The target is an acyl-CoA thioesterase from Rhodobacterales.

Target sequence: MPVPLPRFDTLSPGALAIAKVPGDWPFGIADAVRFNELDVLNHANNAAYVSWLENVRIAYFMDYGITDYVSEDRPTIVMRNLEIDFREPLHLAERYVVTARSVEYGRSSWRMENAIFRDGAVAATATCILVTTTPDGRAAAPLRPGIIEAITTRDGARPRG

Starting binder: MKKIYIVKIEDDADSDSGIITFYVNGEKKERTKEEFEEFMAKLKEEHYSNEDVVVKLIINFIR

Predicted structure:
Amino acid sequence: MPVPLPRFDTLSPGALAIAKVPGDWPFGIADAVRFNELDVLNHANNAAYVSWLENVRIAYFMDYGITDYVSEDRPTIVMRNLEIDFREPLHLAERYVVTARSVEYGRSSWRMENAIFRDGAVAATATCILVTTTPDGRAAAPLRPGIIEAITTRDGARPRG
Amino acid sequence: MKKIYIVKIEDDADSDSGIITFYVNGEKKERTKEEFEEFMAKLKEEHYSNEDVVVKLIINFIR
């Protein structure tokens, strides 16, 4: 039987330290820049950054037990806002780490911080606002206690205000 | 003196025009997706070559 491949190359805090990622990030994933992710100047394009930030969110939600994306009783989570600060370019086949940390929450939303590292140097930073909604996506819904517990326990997220 | 570029998009998931509407420091612009990526590549290159330039992208998702 072949060994199953992991869905993501996920990194715990200890693994992040081995990968030379500075700071106290609780979670990350590693990957490499692909050919179709390059812009006309041979740097990672804008859409690539958005995709990498989505990938770390998906891995994060699965690892934190926030959603498995398949259960009928799963929360519906949408992103309302994404902000990216560009620092250093990334080039073809360069390995990067994308990190995630939830930092604050309110009734139906919470804020996540992200960073993208190349060999320990910051290539970009980001923040986003995540909202839980009713299943049809039409209205905000209170954060489930399980979400609040996960982000406070593992990430130290604090209530807004 | 730093030069700051705030590029802001209102991303409407229901739009299929092929045109991205965005704002650069409040000035409205409209470009195709390909033109937008080229614009952003050149803007980021200015930042990569000059530490006094800052580029920030903001995307608001509309439903």
């Amino acid at each position: 039987m072949p060994v199953p491949l992991p869905r993501f190359d996920t990194l715990s805090p200890g693994a992040l330290a081995i990968a030379k990622v500075p700071g106290d990030w609780p979670f990350g994933i590693a990957d490499a820049v692909r050919f179709n992710e390059l812009d006309v100047l041979n740097h990672a394009n804008n859409a690539a950054y958005v995709s990498w930030l989505e990938n770390v969110r998906i891995a994060y939600f699965m690892d934190y037990g926030i959603t498995d994306y398949v259960s009928e009783d799963r929360p519906t989570i949408v992103m309302r806002n994404l902000e990216i600060d560009f620092r250093e370019p990334l080039h073809l086949a360069e390995r990067y780490v994308v990190t995630a940390r939830s930092v604050e929450y309110g009734r139906s939303s919470w804020r996540m911080e992200n960073a993208i590292f190349r060999d320990g140097a910051v290539a970009a930073t980001a923040t986003c606002i995540l909202v839980t909604t009713t299943p049809d996506g039409r209205a905000a819904a209170p954060l489930r206690p399980g979400i609040i517990e996960a982000i406070t326990t593992r990430d130290g997220a604090r209530p807004r205000g | 003196m730093k030069k700051i570029y705030i590029v802001k998009i209102e991303d409407d998931a229901d739009s299929d025009s092929g045109i991205i509407t965005f704002y650069v420091n409040g000035e409205k612009k409209e470009r195709t997706k390909e033109e937008f990526e080229e614009f952003m590549a050149k803007l980021k290159e200015e930042h990569y070559s000059n530490e006094d330039v800052v580029v920030k992208l903001i995307i608001n998702f509309i439903r």

All structures and binding outcomes here are computational predictions, and none has been measured.

Problem. Is the F36M, Y48D, I58F mutant worth synthesizing for tighter predicted binding? In the binder's helix, Phe36 grazes target Asn46 and Tyr48 rests against target His43, Arg87, Glu88 and Pro89. Binder Ile58, on a strand, touches target Glu83.

Solution. No, it is predicted to bind far worse. No reliable bound arrangement emerges. A plausible cause is that the small, charged aspartate cannot cover the loop surface that tyrosine does.

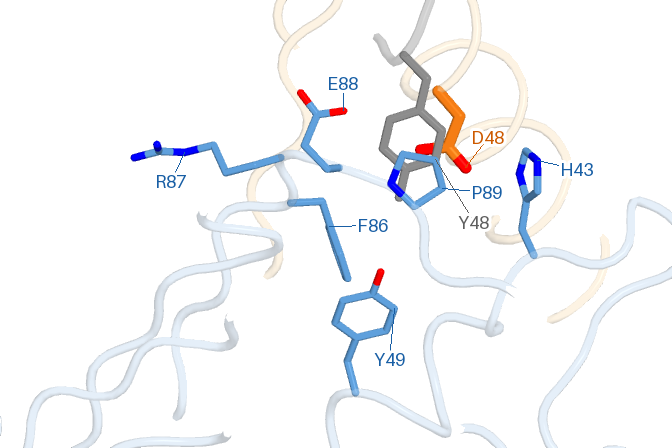
Y48D beside target His43, Arg87, Glu88 and Pro89, with the old side chain gray, the new one orange and target residues blue. Here and below, any dashes link polar atoms that lie close in one sampled model; only those that persist from model to model count as bonds in the text.

Problem. Is the binder predicted to bind better or worse after L57Y, I59Y and F61L? Its strand residues Leu57, Ile59 and Phe61 form backbone hydrogen bonds with target Ile84, Leu82 and Arg80, respectively, and their side chains lie over the same target strand.

Solution. Much worse, by prediction. The backbone bonds survive and the tyrosines add contacts, including target Asn46, Val50 and Met79. However, binder Leu61 loses the ring's packing and Val55 stops packing against target Phe86. The bulkier tyrosines may disturb how the strand sits.

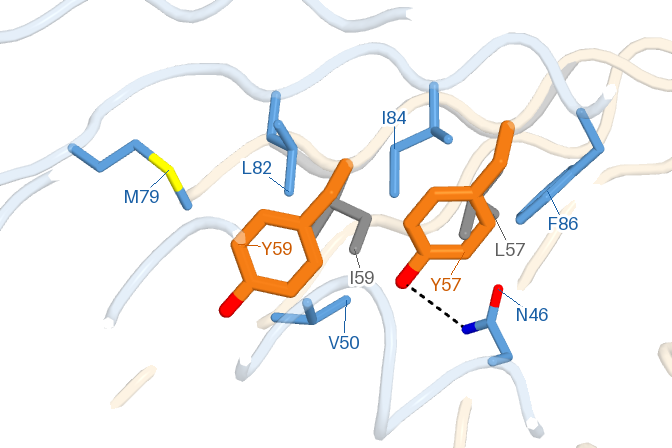
L57Y and I59Y near target Asn46, Val50, Met79, Leu82, Ile84 and Phe86.

Problem. Were the binder to carry E38Q and L57K, how would it fare? Its Glu38 only brushes target Val40, while its Leu57 nestles against target Ile84 and Phe86.

Solution. Likely far worse than the working design, as modelled. Binder Gln38 makes no lasting contact. Lys57 hydrogen-bonds to target Asn46 but stops packing against Ile84, and binder Glu37 loses target Asn46 and Ala47. A charge probably suits this hydrophobic patch poorly.

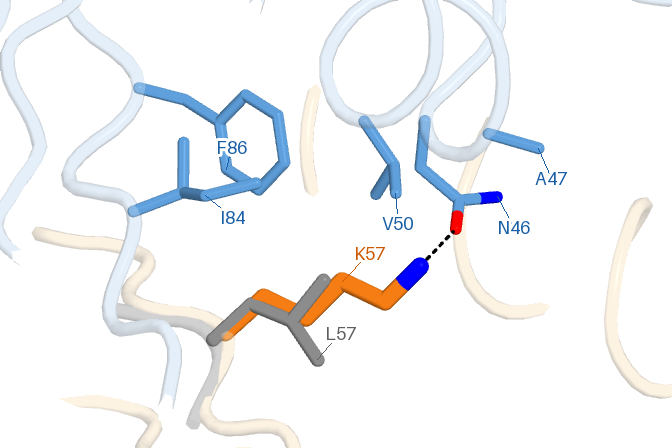
L57K among target Asn46, Ala47, Val50, Ile84 and Phe86.

Problem. Is E37D, I59T, N60L worth making? Binder Glu37 hydrogen-bonds to the backbone of target Asn46 and Ala47, Ile59 pairs with and packs against target Leu82, and Asn60 hydrogen-bonds to target Asn81.

Solution. No, its computed binding is far worse. The model finds no convincing complex. Leucine cannot supply asparagine's side-chain hydrogen bond and threonine offers less hydrophobic surface, so several losses may add up.

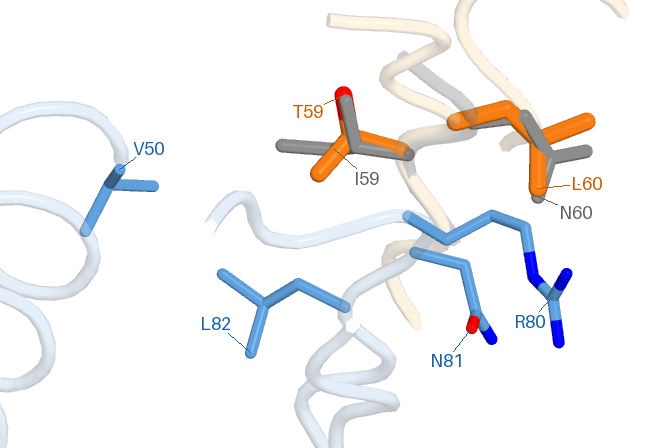
I59T and N60L near target Arg80, Asn81 and Leu82.

Problem. Would E38K and K56A help or hurt? Binder Glu38 skims target Val40, and binder Lys56 lies across target Glu83 and Asp85, forming a salt bridge with Glu83.

Solution. They are expected to hurt greatly. Binder Lys38 now packs against target Val40, but Ala56 merely grazes target Ile84, and binder Phe61 loses target Asn81. Removing the positive charge beside two acidic residues is the likeliest cost.

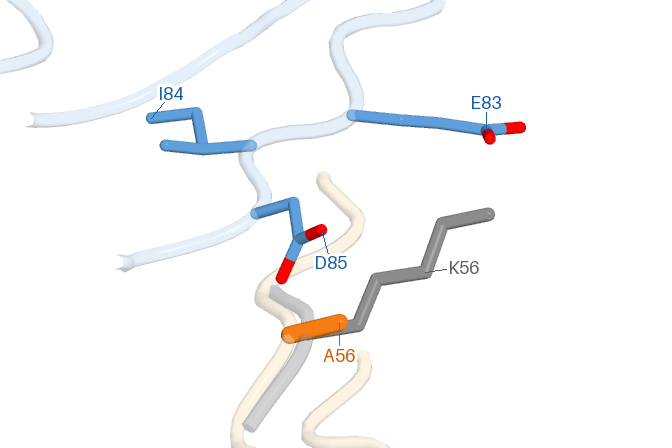
K56A beside target Glu83, Ile84 and Asp85.

Problem. With K44V, V55W and I59D, how would the binder compare with the working design? Its Lys44 hydrogen-bonds to the backbone of target Ala44, its Lys44 and Val55 both touch target Phe86, and its Ile59 meets target Leu82.

Solution. It is predicted to fare far worse, with no dependable placement on the target. Tryptophan may crowd Phe86, valine cannot make lysine's hydrogen bond, and aspartate puts a charge against a leucine. Any of these could contribute.

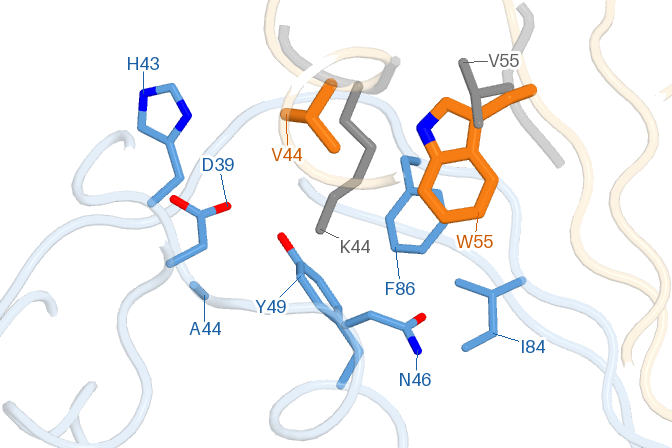
V55W and K44V laid onto the earlier design's pose, near target Ala44, Asn46 and Phe86.

Problem. Does E37Y, E38D, L57P merit synthesis? Binder Glu37 bonds to the backbone of target Asn46 and Ala47, Glu38 just reaches target Val40, and Leu57 pairs its backbone with target Ile84.

Solution. No, predicted binding is far worse. The binder has no well-defined position on the target. Proline lacks the amide hydrogen used in strand pairing, making it a strong suspect, although tyrosine also removes the carboxylate of binder Glu37.

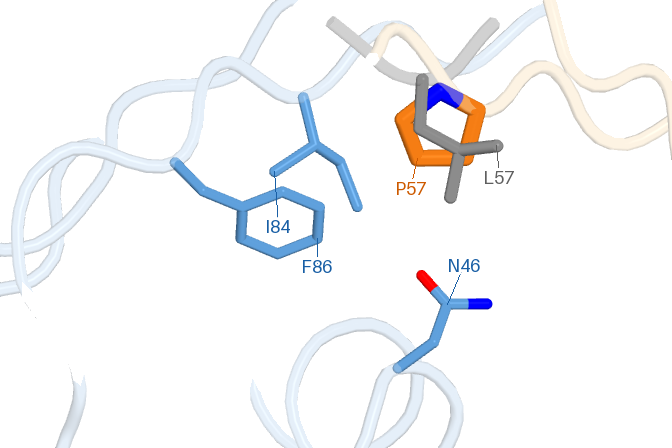
L57P near target Asn46, Ile84 and Phe86.

Problem. Would modelled binding be better or worse after Y48N and K56R? Binder Tyr48 covers target His43 and the Arg87 to Pro89 loop, while binder Lys56 forms a salt bridge with target Glu83.

Solution. Far worse, the model suggests, and no trustworthy complex appears. Arginine keeps the positive charge, so suspicion falls mainly on the loss of the tyrosine ring, as with Y48D.

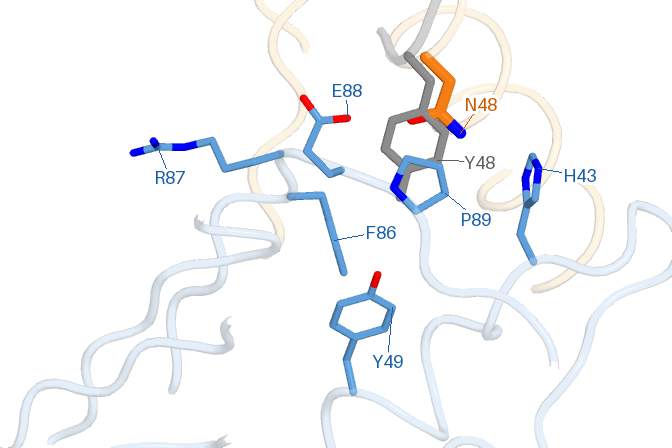
Y48N beside target His43, Arg87, Glu88 and Pro89.

Problem. Were the binder's helix to carry E45D and H47L, how would it fare? Its Glu45 touches target Leu41. Its His47 packs against target Arg87 and hydrogen-bonds to the backbone of Phe86 and Arg87.

Solution. Likely better, by prediction, and this mutant becomes the working design. Binder Asp45 keeps target Leu41 and adds His43. Leu47 gives up the hydrogen bonds but packs against both target Phe86 and Arg87. Hydrophobic cover for Phe86 may be worth more than those bonds, though either change could account for the gain.

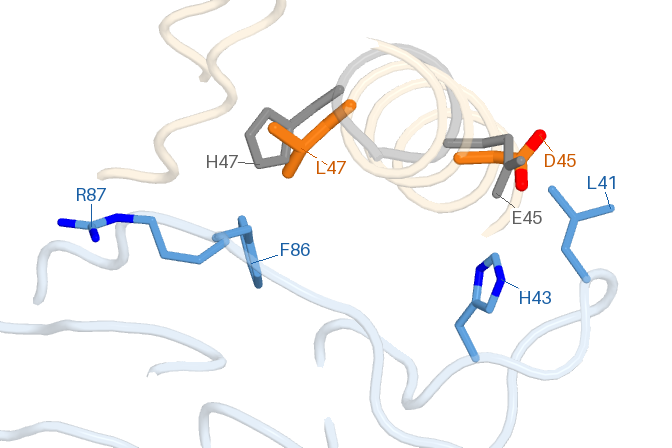
H47L and E45D near target Leu41, His43, Phe86 and Arg87.

Problem. Is it worth synthesizing E37N, K44Y, L47D? Binder Glu37 bonds to the backbone of target Asn46 and Ala47, and Lys44 to that of target Ala44. Binder Lys44 and Leu47 both touch target Phe86.

Solution. No, its modelled binding is far worse. No credible docking is found. Aspartate would bring a charge against Phe86, and tyrosine may be too bulky beside it.

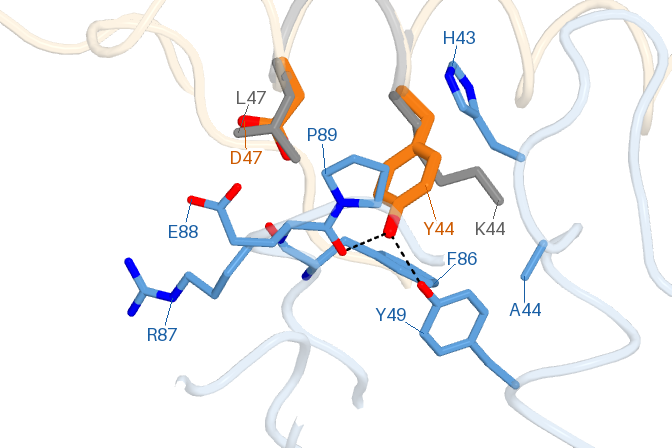
K44Y and L47D near target His43, Ala44, Phe86 and Arg87.

Problem. Would A41K and I58H strengthen or weaken predicted binding? Binder Ala41 sits against target Asp39, and binder Ile58 against target Glu83.

Solution. They weaken it greatly in the model. Both contacts persist, binder Lys41 adds target Leu41, and binder Lys44 gains a bond to target Asn46. But binder Glu37, Asp45 and Leu47 lose target Ala47, Leu41 and Arg87, respectively. The long lysine may shift the helix, outweighing any attraction to Asp39.

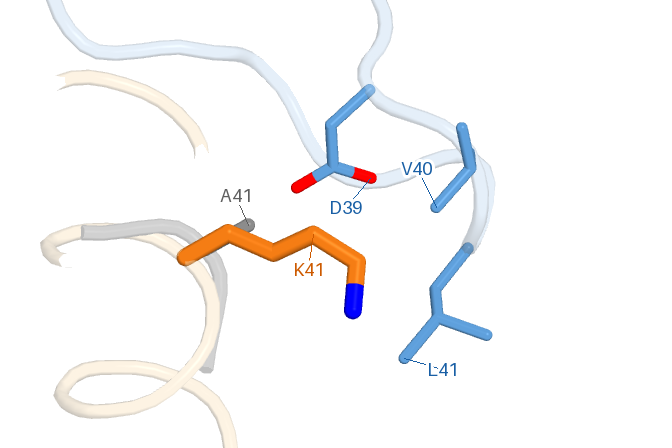
A41K beside target Asp39, Val40 and Leu41.

Problem. Were the binder to carry K44E, L47A and F61Y, how would it compare? Its Lys44 bonds to target Ala44, its Lys44 and Leu47 touch target Phe86, and its Phe61 lies on target Met79 and Arg80.

Solution. It is expected to be on par with the working design, which stays. Binder Glu44 keeps target Phe86 but loses the hydrogen bond and sits near the like-charged target Asp39. Binder Ala47 makes only slight contact, and Glu37 loses its bonds to the target backbone. Tyr61 preserves the ring's contacts, and Tyr48 gains target Phe86. The contacts do not readily explain why the losses cost so little.

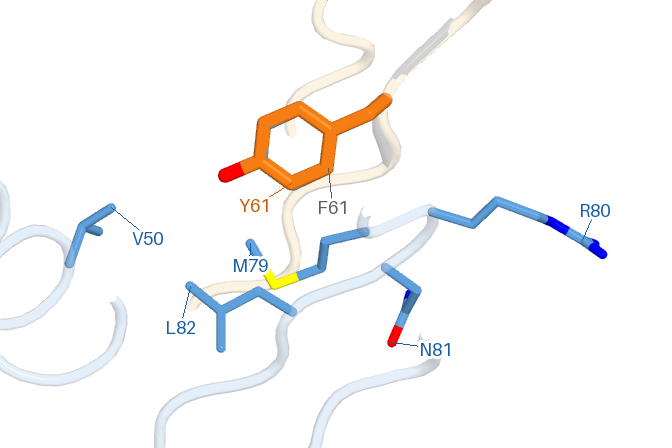
F61Y near target Met79, Arg80, Asn81 and Leu82.

Problem. Is A41K, K44M, F61D worth making? Binder Ala41 touches target Asp39, Lys44 meets target Ala44 and Phe86, and Phe61 covers target Met79 and Arg80.

Solution. No, it is expected to bind far worse. Binder Lys41 adds target Val40 and Met44 keeps target Phe86, but Asp61 retains only its backbone bond. Binder Asp45 ends up near the like-charged target Asp39, and Glu37 loses its backbone partners. The missing ring and the large side chain at binder position 41 are plausible causes.

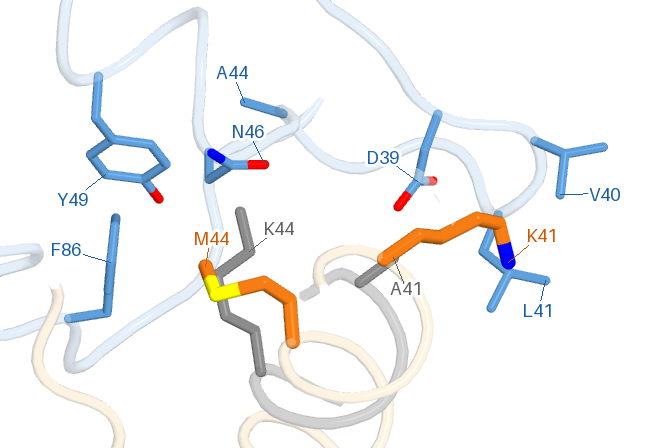
K44M and A41K near target Asp39, Val40, Ala44 and Phe86.

Problem. Would the binder do better or worse after L47Y and V55T? Its Leu47 packs against target Phe86 and Arg87, while its Val55 packs against Phe86 and shares a backbone hydrogen bond with it.

Solution. Much worse, according to the prediction. Binder Tyr47 retains both partners, but Thr55 loses the backbone bond and only brushes target Asp85 and Phe86. This end of the strand probably loosens, whether from threonine's polarity or tyrosine's bulk.

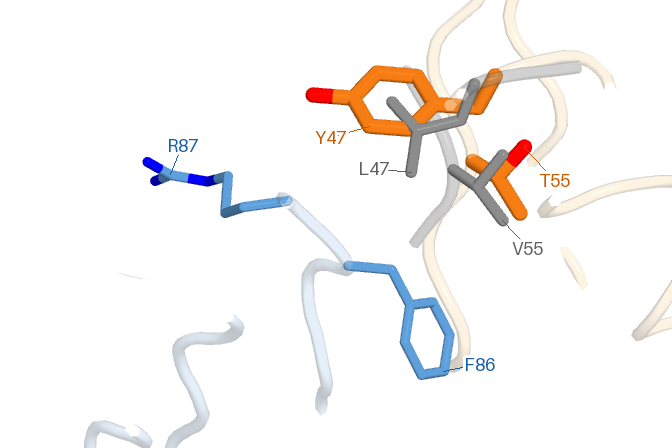
L47Y and V55T beside target Phe86 and Arg87.

Problem. With S15D, F36Y and F61Y, how would the binder fare? Its loop residue Ser15 has no persistent target contact, Phe36 grazes target Asn46, and Phe61 lies on target Met79 and Arg80.

Solution. Likely better, as computed, so these changes enter the working design. Binder Tyr36 packs against target Asn46 and hydrogen-bonds to it. Binder Lys44 and Leu57 also reach Asn46, though Leu47 loses target Arg87. Since Asp15 makes no steady contact and Tyr61 matches phenylalanine's contacts, the hydroxyl of Tyr36 is the most plausible source of the gain, but it is not tested alone.

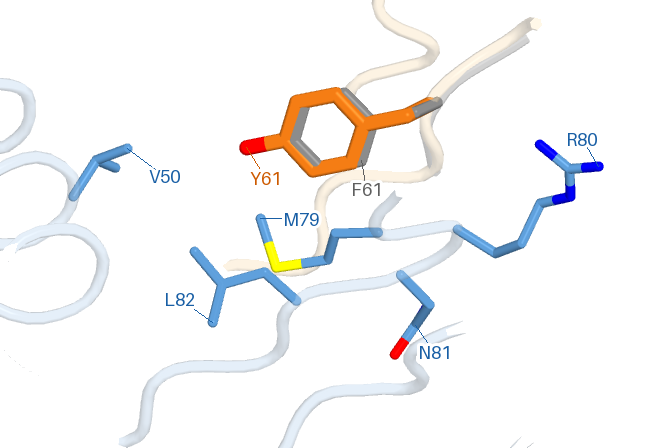
F61Y beside target Met79, Arg80, Asn81 and Leu82.

Problem. Is E37T, L57Y worth synthesizing? Binder Glu37 touches target Asn45 and bonds to the backbone of Asn46 and Ala47. Binder Leu57 packs against target Asn46, Ile84 and Phe86.

Solution. No, it is predicted to bind worse. Binder Tyr57 keeps leucine's partners and Ile59 regains packing against target Leu82, but Thr37 makes no lasting contact. Binder Tyr36 loses its bond to target Asn46, and Lys56 leaves target Asp85. The polar network around Asn46 appears to weaken.

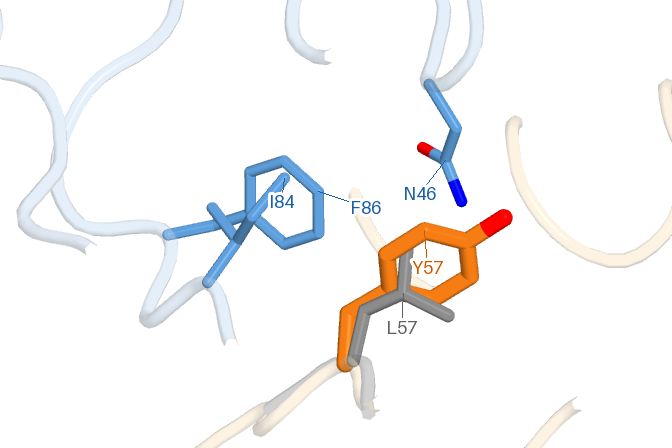
L57Y among target Asn46, Ile84 and Phe86.

Problem. Would computed binding be better or worse after E37D and K44Q? Binder Glu37 bonds to the backbone of target Asn46 and Ala47, while binder Lys44 bonds to target Ala44 and Asn46 and touches Phe86.

Solution. Neither, it is predicted to be similar, and the working design stays. Binder Asp37 still hydrogen-bonds to target Asn46, and Gln44 keeps target Phe86 without lysine's bonds. Binder Leu47 regains target Arg87, while Ala41 and Leu57 lose target Leu41 and Asn46, respectively. As with K44E, packing against Phe86 may matter more than the positive charge.

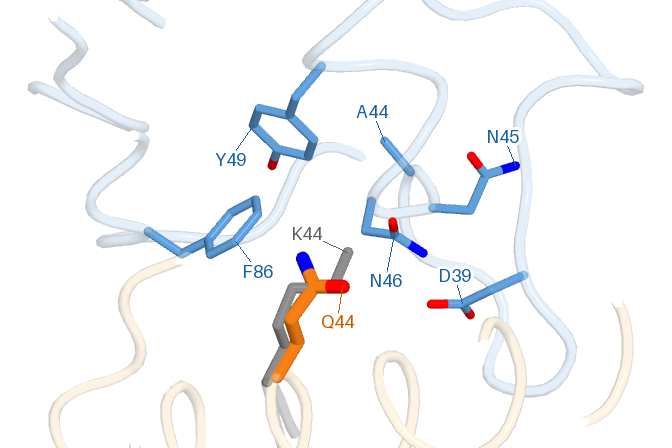
K44Q near target Ala44, Asn45, Asn46 and Phe86.

The best design carries S15D, F36Y, E45D, H47L and F61Y, and is predicted to bind far better than the starting binder.

Final sequence: MKKIYIVKIEDDADDDSGIITFYVNGEKKERTKEEYEEFMAKLKDELYSNEDVVVKLIINYIR

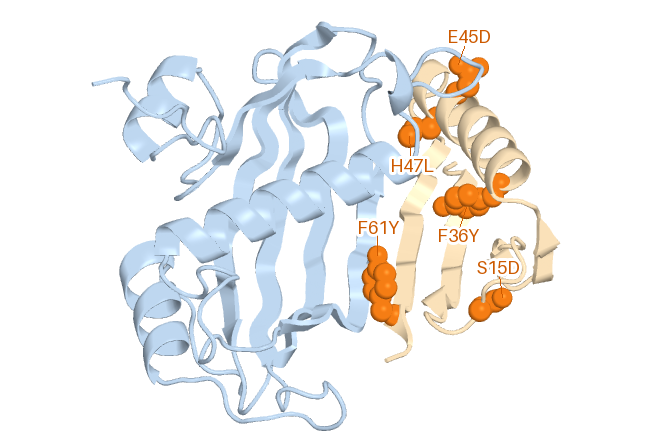
The final complex, with the target pale blue, the binder pale orange and side chains that differ from the start as orange spheres.

The predictions favor a binder strand that pairs with target Arg80 to Phe86, backed by a helix covering the neighboring loops and Asn46. Since every mutant combines changes, the preferences at single positions are inferences. On the binder's strand, the predictions favor aliphatic side chains at 55, 57 and 59, lysine at 56 opposite target Glu83, and an aromatic ring at 61 over target Met79 and Arg80.

On the binder's helix, they favor Tyr36 and an acidic residue at 37 for hydrogen bonds to target Asn46, a small residue at 41, Asp45 by target Leu41 and His43, Leu47 against target Phe86, and Tyr48 over the adjoining loop. Binder position 44 can tolerate glutamate or glutamine, and 47 alanine. The predictions argue against proline, charge or extra bulk at the strand's aliphatic positions, lysine at 41, and the loss of the rings at 48 and 61.